Engineer: The target is the transcriptional regulator CtsR, and I have its sequence and a starting binder.
Target sequence: MRNMSDIIEQYLKDMIEQSGNEVVEIKRAHIAEKFDCVPSQLNYVIKTRFTNEHGYVVESKRGGGGYIRITKVETHSETEYLAHLQNLIGENISQLNAEHLVQSMYENEVITYREAQIIDAVMKREILSLELPYRDILRAKILRRIITAILYAKE
Starting binder, the first parent sequence: DKFDKKLEKLEKKLIKKLEKILKKFIKNGKKDKFQTLLSIIIAFFGFRKKAKKLVKEESISSGDEKKYKKKAKKAMKKMLKKVKKVMKEVN

This is the structural model for those sequences.
Amino acid sequence: MRNMSDIIEQYLKDMIEQSGNEVVEIKRAHIAEKFDCVPSQLNYVIKTRFTNEHGYVVESKRGGGGYIRITKVETHSETEYLAHLQNLIGENISQLNAEHLVQSMYENEVITYREAQIIDAVMKREILSLELPYRDILRAKILRRIITAILYAKE
Amino acid sequence: DKFDKKLEKLEKKLIKKLEKILKKFIKNGKKDKFQTLLSIIIAFFGFRKKAKKLVKEESISSGDEKKYKKKAKKAMKKMLKKVKKVMKEVN
């Protein structure tokens, strides 16, 4: 029994797994030609098989004639905990709480001592030179970006 | 078998760390919820980093990167379940 959707799904998953970046960009026309399928069938496969629940993020460019970009995340549970960490930092963070976060990252070997020193230096009120609440808002934005970069850097 | 042993050691270290964090939270009268939740999540990401490093190191010597990645992914899923349980006890 043949199922074109399963065949397309497996092909895309194989390409992603072989990718060094866990990201694949493909032209819709290439897939349509390869499997002799209509655009709606490909759209169905993307919509049902490559969801956030299954650990994927899909970007579609320029409707049916453009590219499909599929990114595999480690697990949706892991992205949930990254989001939770980001929410704990929140919209603003004090210098003291930022220092506690950095210390925790160092103690858990997420960052090196030198990295901790650099991050702490940047977070100081005299460096960020703004009045409250803007200083703490900026500090939170910088930290959220740094944490994403550190945790998901391709090394 | 050598990889499995090293990975299991990392798992045990995380479990022990989570137990210490929870013990401290309870001993302090459950006052430091923010710091406790932060510590739990960062401890997991510390484990994740070490597990990924282990995959890289052992893959160089054996060439079985795909096999080791699969095992590490399984271990990360297992550890996330334990993290979820500990975070529920804090909340």
Structures and outcomes here are computed, not measured: each effect on binding is judged from how a structure prediction model rates the modelled interface. The first candidate combines Ser39Pro, Ile42Tyr and Lys84Leu. Is this set tolerated without loss of affinity?

Analyst: No, a large loss of affinity is predicted, so the parent sequence stays. In the parent, Ile42 on the binder's second helix packs against target Leu101, Ser104, Met105 and Asn108. Ser39 and Lys84 make only marginal contacts, with target Ser104 and Tyr81. The model finds no placement it trusts for the candidate, so its new contacts can't be read. Tyrosine's extra bulk at 42 may be hard to fit, but the three changes can't be separated.

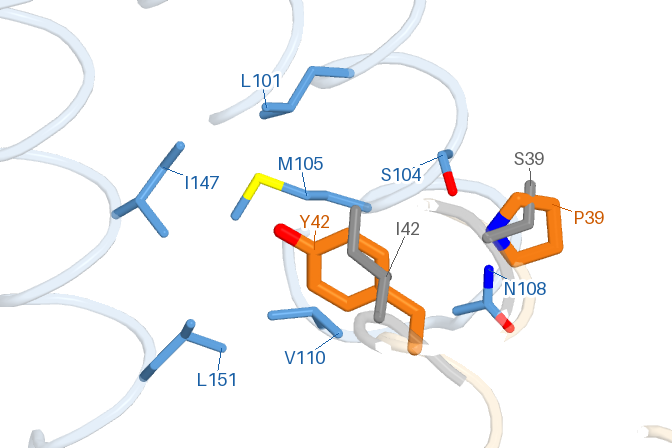
Close-up of Ile42Tyr and Ser39Pro near target Leu101, Ser104, Met105 and Asn108, with old side chains gray, new ones orange and target residues blue. Dashes in these pictures mark polar contacts in a single prediction; the text follows the consensus of the predictions, so the two can differ.

Engineer: Next come Ser39Thr, Val83Arg and Lys84Met. If we introduced them, should we expect the binder to improve?

Analyst: No, expect a decline; the parent sequence is kept. Val83, on the third helix, packs on target Tyr81. Arg83 instead hydrogen-bonds to target His84, while Thr39 and Met84 lose the slight contacts their predecessors had. The whole binder also sits differently, so no single swap explains the result. Perhaps one polar contact doesn't repay the lost nonpolar packing.

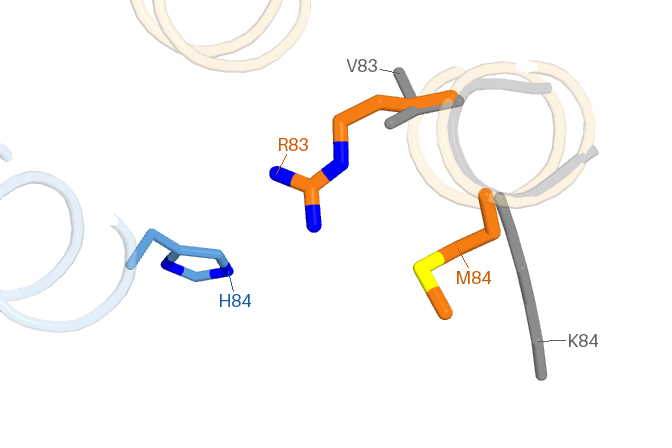
Close-up of Val83Arg and Lys84Met near target His84, with the old binder laid onto the new pose.

Engineer: Phe45Leu with Asp64Glu. Should I prioritize this candidate when choosing which binders to make?

Analyst: No, deprioritize it; predicted binding falls sharply, and the parent sequence remains. Phe45, on the second helix, packs on target Glu78, Tyr81, Leu82 and Leu151. Asp64 lies in a loop without steady target contact. The candidate has no reliable modelled placement, so the replacement contacts are unknown. Leucine is smaller and lacks the aromatic ring, which may leave this largely nonpolar site underfilled.

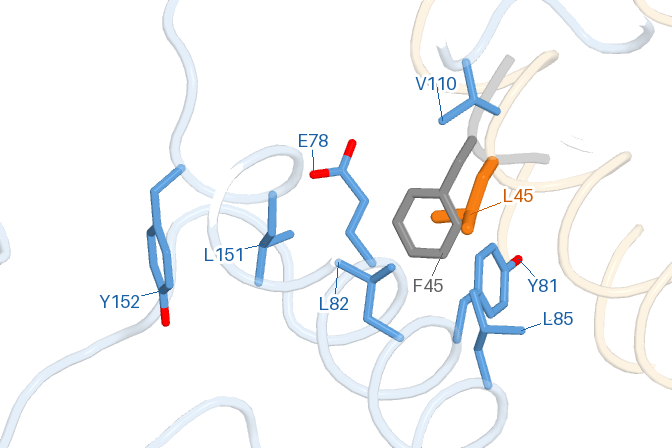
Close-up of Phe45Leu near target Glu78, Tyr81, Leu82 and Leu151.

Engineer: With Phe34Lys, Leu38Ile and Ile42Val, all on the second helix, is binding to the target tightened or loosened?

Analyst: Tightened, according to the prediction, and this becomes the new parent sequence. Phe34 only packs on target Leu88; Lys34 keeps that packing and adds a hydrogen bond to Leu88's backbone. Ile38 packs on target Leu85 and Leu88, where Leu38 met Leu101. Val42 gives up Leu101 but keeps Ser104, Met105 and Asn108. The added polar contact at 34 may help, though credit belongs to the set. The contact with target Glu78 also passes from Phe45 to Phe44.

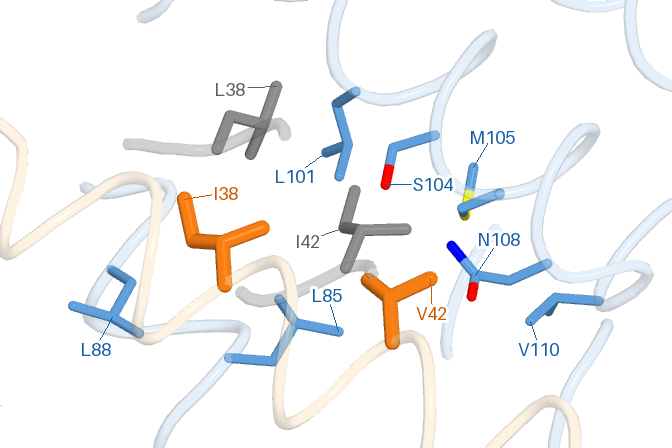
Close-up of Ile42Val and Leu38Ile near target Leu85, Leu88, Leu101, Ser104, Met105 and Asn108.

Engineer: Predict the consequence of Leu37Val and Lys84Glu for target engagement.

Analyst: Probably stronger engagement, so both changes carry forward in a new parent sequence. The contacts say little about why. Val37 packs on target Leu88 just as Leu37 did, and Glu84, like Lys84, only grazes target Tyr81. Binder Lys50 even loses its packing against target Glu109, though their salt bridge remains.

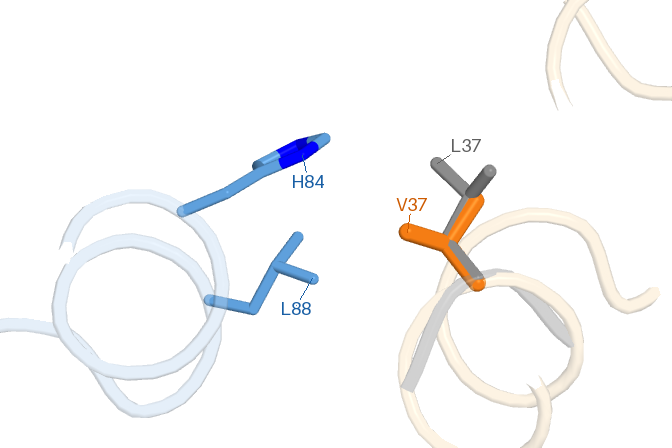
Close-up of Leu37Val near target His84 and Leu88, with the old binder laid onto the new pose.

Engineer: Now Lys34Ile, Arg48Trp and Lys50Leu. Does this candidate show enhanced affinity over the parent sequence?

Analyst: No, it is predicted to be greatly diminished, and the parent sequence stays. Lys34 bonds to the backbone of target Leu88. Arg48 forms a salt bridge with target Glu78, bonds to Leu151's backbone and packs on Tyr152. Lys50 pairs with target Glu109. The new side chains have no trustworthy placement. All three changes remove positive charge, two of them opposite acidic residues, which plausibly hurts.

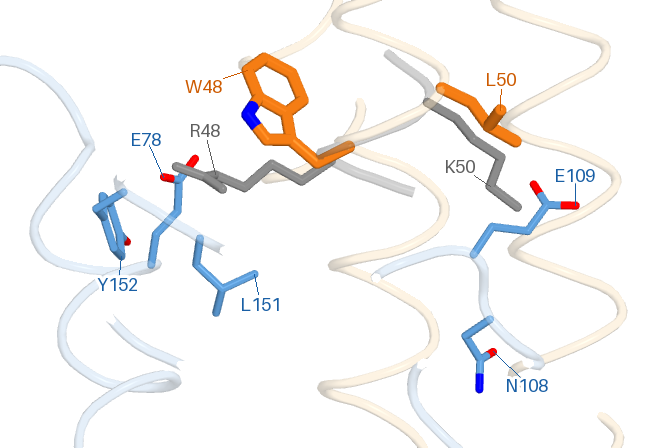
Close-up of Arg48Trp and Lys50Leu near target Glu78, Glu109, Leu151 and Tyr152, with the variant laid onto the earlier design's pose.

Engineer: Are Ile41Asn, Phe44Met and Lys49Thr tolerated together without loss of affinity?

Analyst: No, a large loss is predicted, and the parent sequence holds. Ile41 packs on target Tyr81, His84 and Leu85; Phe44 on Glu78; and Lys49 on Val110, whose backbone it also hydrogen-bonds. The model offers no dependable view of the replacements. Polar asparagine seems a poor stand-in for isoleucine among those neighbors, but the shares of the three changes are unresolved.

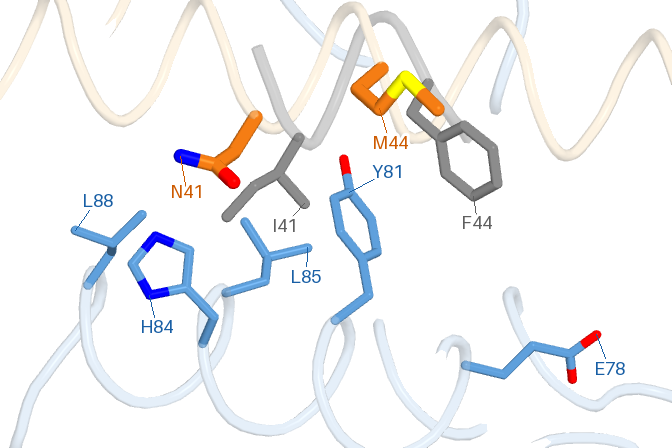
Close-up of Ile41Asn and Phe44Met near target Glu78, Tyr81, His84 and Leu85.

Engineer: If we introduced Phe45Leu with Arg48Tyr, should we expect the binder to improve?

Analyst: No, expect a steep decline; the parent sequence is unchanged. This time the contacts are readable. Leu45 keeps target Leu151 but loses Tyr81 and Leu82. Tyr48 still packs on target Glu78, yet the salt bridge, the bond to Leu151's backbone and the Tyr152 contact all disappear. Losing both aromatic bulk at 45 and charge at 48 is a likely reason.

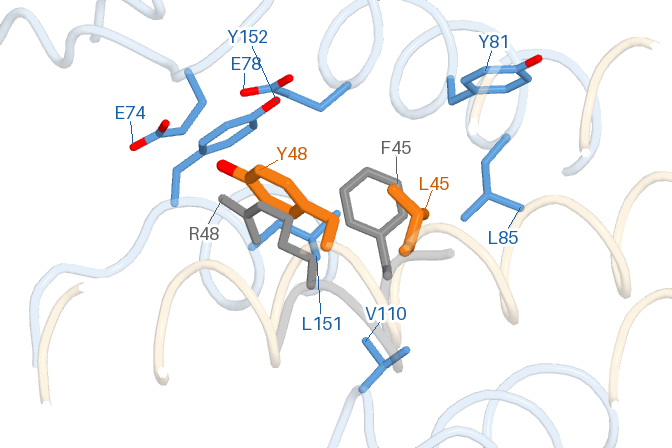
Close-up of Phe45Leu and Arg48Tyr near target Glu78, Tyr81, Leu151 and Tyr152.

Engineer: Should I prioritize Lys34Pro, Ala43Met and Arg48Lys when choosing which binders to make?

Analyst: No, deprioritize them; predicted binding drops far below the parent sequence, which stays. Pro34 loses the bond to target Leu88's backbone and nearly all contact with that residue. Met43 packs on target Asn108, which Ala43 only grazes. Lys48 keeps the Glu78 salt bridge but not the contacts with Leu151 and Tyr152. Proline also tends to disrupt helices, a plausible factor at 34, though not an isolated one.

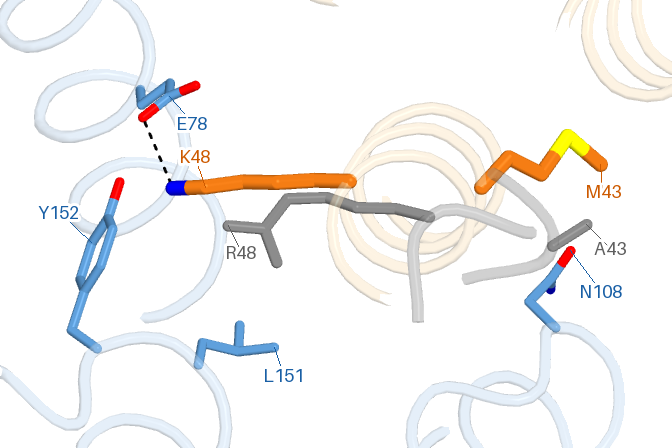
Close-up of Arg48Lys and Ala43Met near target Glu78, Asn108, Leu151 and Tyr152.

Engineer: With Lys17Ile, Lys50Arg and Leu80Asn, is binding tightened or loosened?

Analyst: Seemingly neither: the prediction is about level, and the parent sequence is retained. Ile17, on the first helix, loses Lys17's hydrogen bond to target Asn108. Arg50 keeps the Glu109 salt bridge and adds a bond to Asn108's backbone. On the third helix, Asn80 trades packing on target Ser77, Glu78 and Tyr81 for hydrogen bonds to Ser77 and Tyr81. These gains and losses may offset one another.

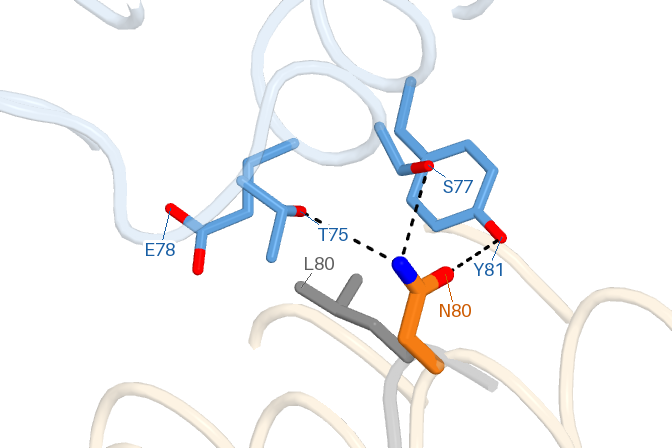
Close-up of Leu80Asn near target Thr75, Ser77, Glu78 and Tyr81.

Engineer: Predict the consequence of Ala43Leu and Val83Ala for target engagement.

Analyst: Probably weaker engagement, so the parent sequence stays. Leu43 gains packing on target Asn108, and Ala83 still packs on Tyr81. Lys17 loses its bond to Asn108, but the previous candidate lost that too without a predicted penalty. The contacts therefore don't account for the decline.

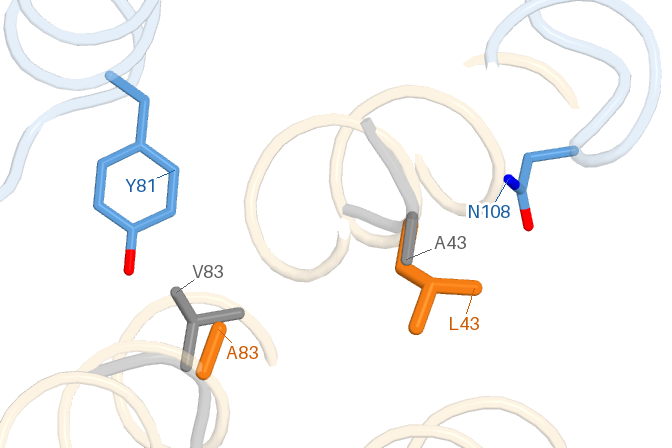
Close-up of Val83Ala and Ala43Leu near target Tyr81 and Asn108.

Engineer: Does a candidate with Lys34Glu, Phe45Trp and Lys77Glu show enhanced affinity over the parent sequence?

Analyst: No, strongly diminished by prediction; the parent sequence remains. Glu34 loses the bond to target Leu88's backbone and most of the contact there. Trp45 reaches target Leu85, Met105, Val110, Ile147, Ile150 and Leu151, but gives up Tyr81 and Leu82. Glu77 merely grazes Thr75. Binder Ile38, Ile41 and Arg48 each lose a contact too, so tryptophan's larger size may disturb its surroundings.

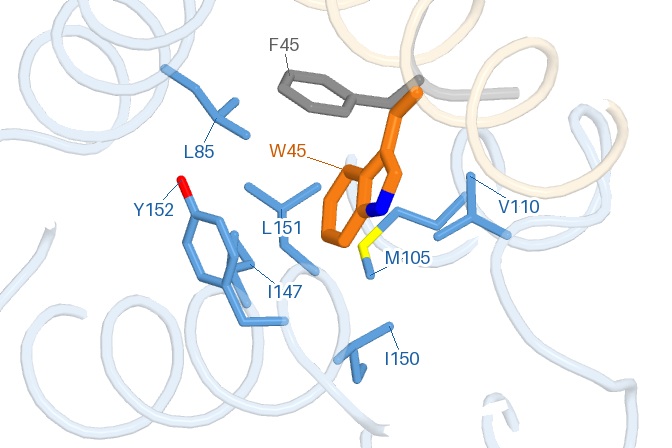
Close-up of Phe45Trp near target Leu85, Met105, Val110, Ile147, Ile150 and Leu151.

Engineer: Are Arg48Lys and Lys49Val tolerated without loss of affinity?

Analyst: Yes, tolerated, with predicted affinity about unchanged, so the parent sequence isn't replaced. Lys48 retains every Arg48 contact: the Glu78 salt bridge, the bond to Leu151's backbone and the packing on Tyr152. Val49 still packs on target Val110 but loses the backbone bond. Keeping the positive charge at 48 probably matters more than which residue supplies it.

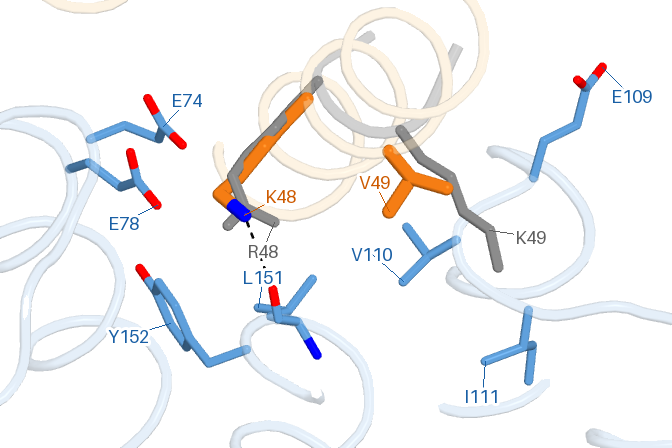
Close-up of Arg48Lys and Lys49Val near target Glu78, Val110, Leu151 and Tyr152.

Engineer: If we introduced Asp4Gln, Val37Lys and Lys85His, should we expect the binder to improve?

Analyst: Yes, improvement is expected, and all three changes enter the new parent sequence. Lys37 packs on target Leu88, as Val37 did. Positions 4 and 85, on the first and third helices, have no steady target contact before or after. Glu84, already present, gains a hydrogen bond to target Tyr81. That may contribute, but the contacts don't show which change deserves credit.

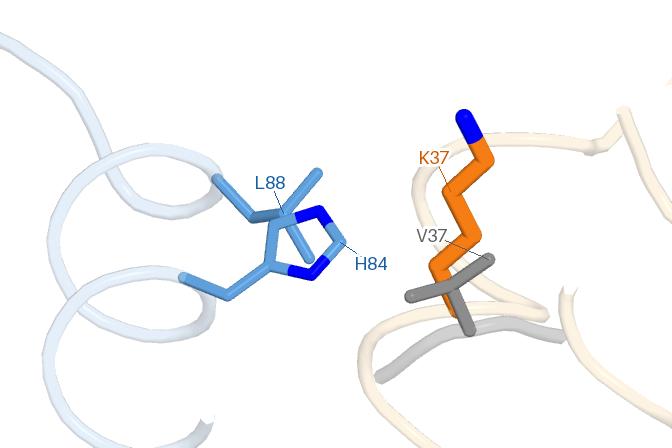
Close-up of Val37Lys near target His84 and Leu88.

Engineer: Should I prioritize Gln35Met with Arg48Tyr?

Analyst: No, deprioritize it; predicted binding falls, and the parent sequence stays. Met35 gains packing on target Asn97 and His100, where Gln35 has no steady contact. Tyr48 packs on Glu78 but loses the salt bridge, the bond to Leu151's backbone and the Tyr152 contact. The missing positive charge at 48 is a plausible cause.

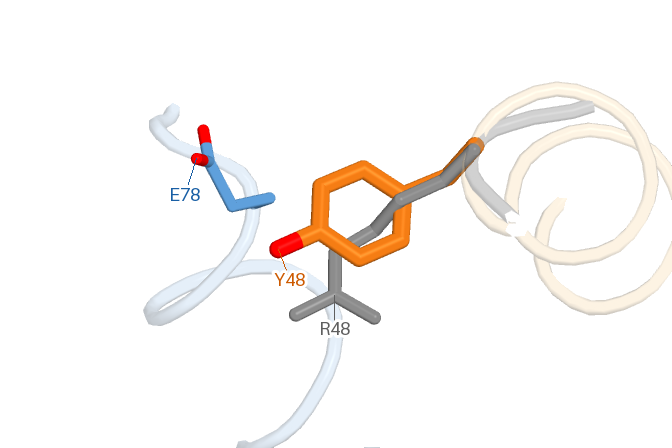
Close-up of Arg48Tyr near target Glu78, with the old binder laid onto the new pose.

Engineer: With Ile41Met, Phe45Arg and Arg48Glu, is binding tightened or loosened?

Analyst: Loosened, and by a wide margin, in the prediction; the parent sequence is kept. Ile41 packs on target Tyr81, His84 and Leu85, Phe45 on Tyr81, Leu82 and Leu151, and Arg48 pairs with Glu78. No credible placement emerges for the replacements. Glu48 would set negative charge near negative Glu78, a likely problem, though the other changes may matter as much.

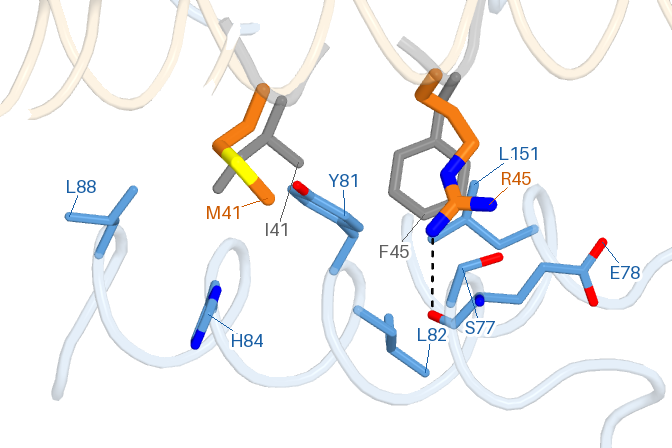
Close-up of Phe45Arg and Ile41Met near target Tyr81, Leu82, His84 and Leu151.

Engineer: Which design ranks best overall, and what does this target want from a binder?

Analyst: The best is the parent sequence that gained Asp4Gln, Val37Lys and Lys85His, predicted to bind far better than the starting design.
Best-ranked binder: DKFQKKLEKLEKKLIKKLEKILKKFIKNGKKDKKQTKISIIVAFFGFRKKAKKLVKEESISSGDEKKYKKKAKKAMKKMLKKVEHVMKEVN

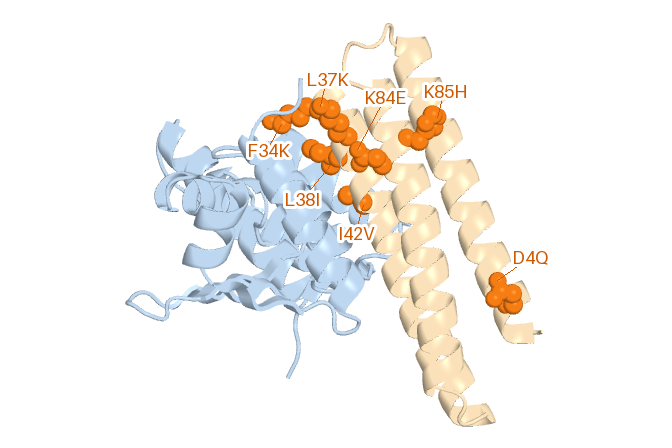
The whole final complex, with the target pale blue, the binder pale orange and side chains that differ from the start shown as orange spheres.

Analyst: The predictions favor a second helix that combines nonpolar and positively charged side chains. At 45, keep phenylalanine against target Tyr81, Leu82 and Leu151: leucine, tryptophan and arginine all appear in candidates with large predicted losses, though never alone. At 41, isoleucine suits Tyr81, His84 and Leu85; asparagine and methionine fare badly, again in company.

At 48, keep a positive charge facing Glu78. Lysine can replace arginine, while tyrosine, tryptophan and glutamate appear only in declining sets. Lysine at 34 both packs on Leu88 and bonds to its backbone; isoleucine, proline and glutamate there all accompany large losses. Isoleucine at 38 and valine at 42 belong to an improving set, whereas tyrosine at 42 belongs to a failing one.

Other positions look more forgiving. Leucine, valine and lysine at 37 all pack on Leu88, with lysine in the best design. Arginine at 50, asparagine at 80 and valine at 49 occur in sets predicted to be neutral. Be wary of enlarging alanine 43 or replacing valine 83, though neither effect is isolated. Above all, avoid judging a change by contact gains alone: several candidates gain contacts and are still predicted to bind less well.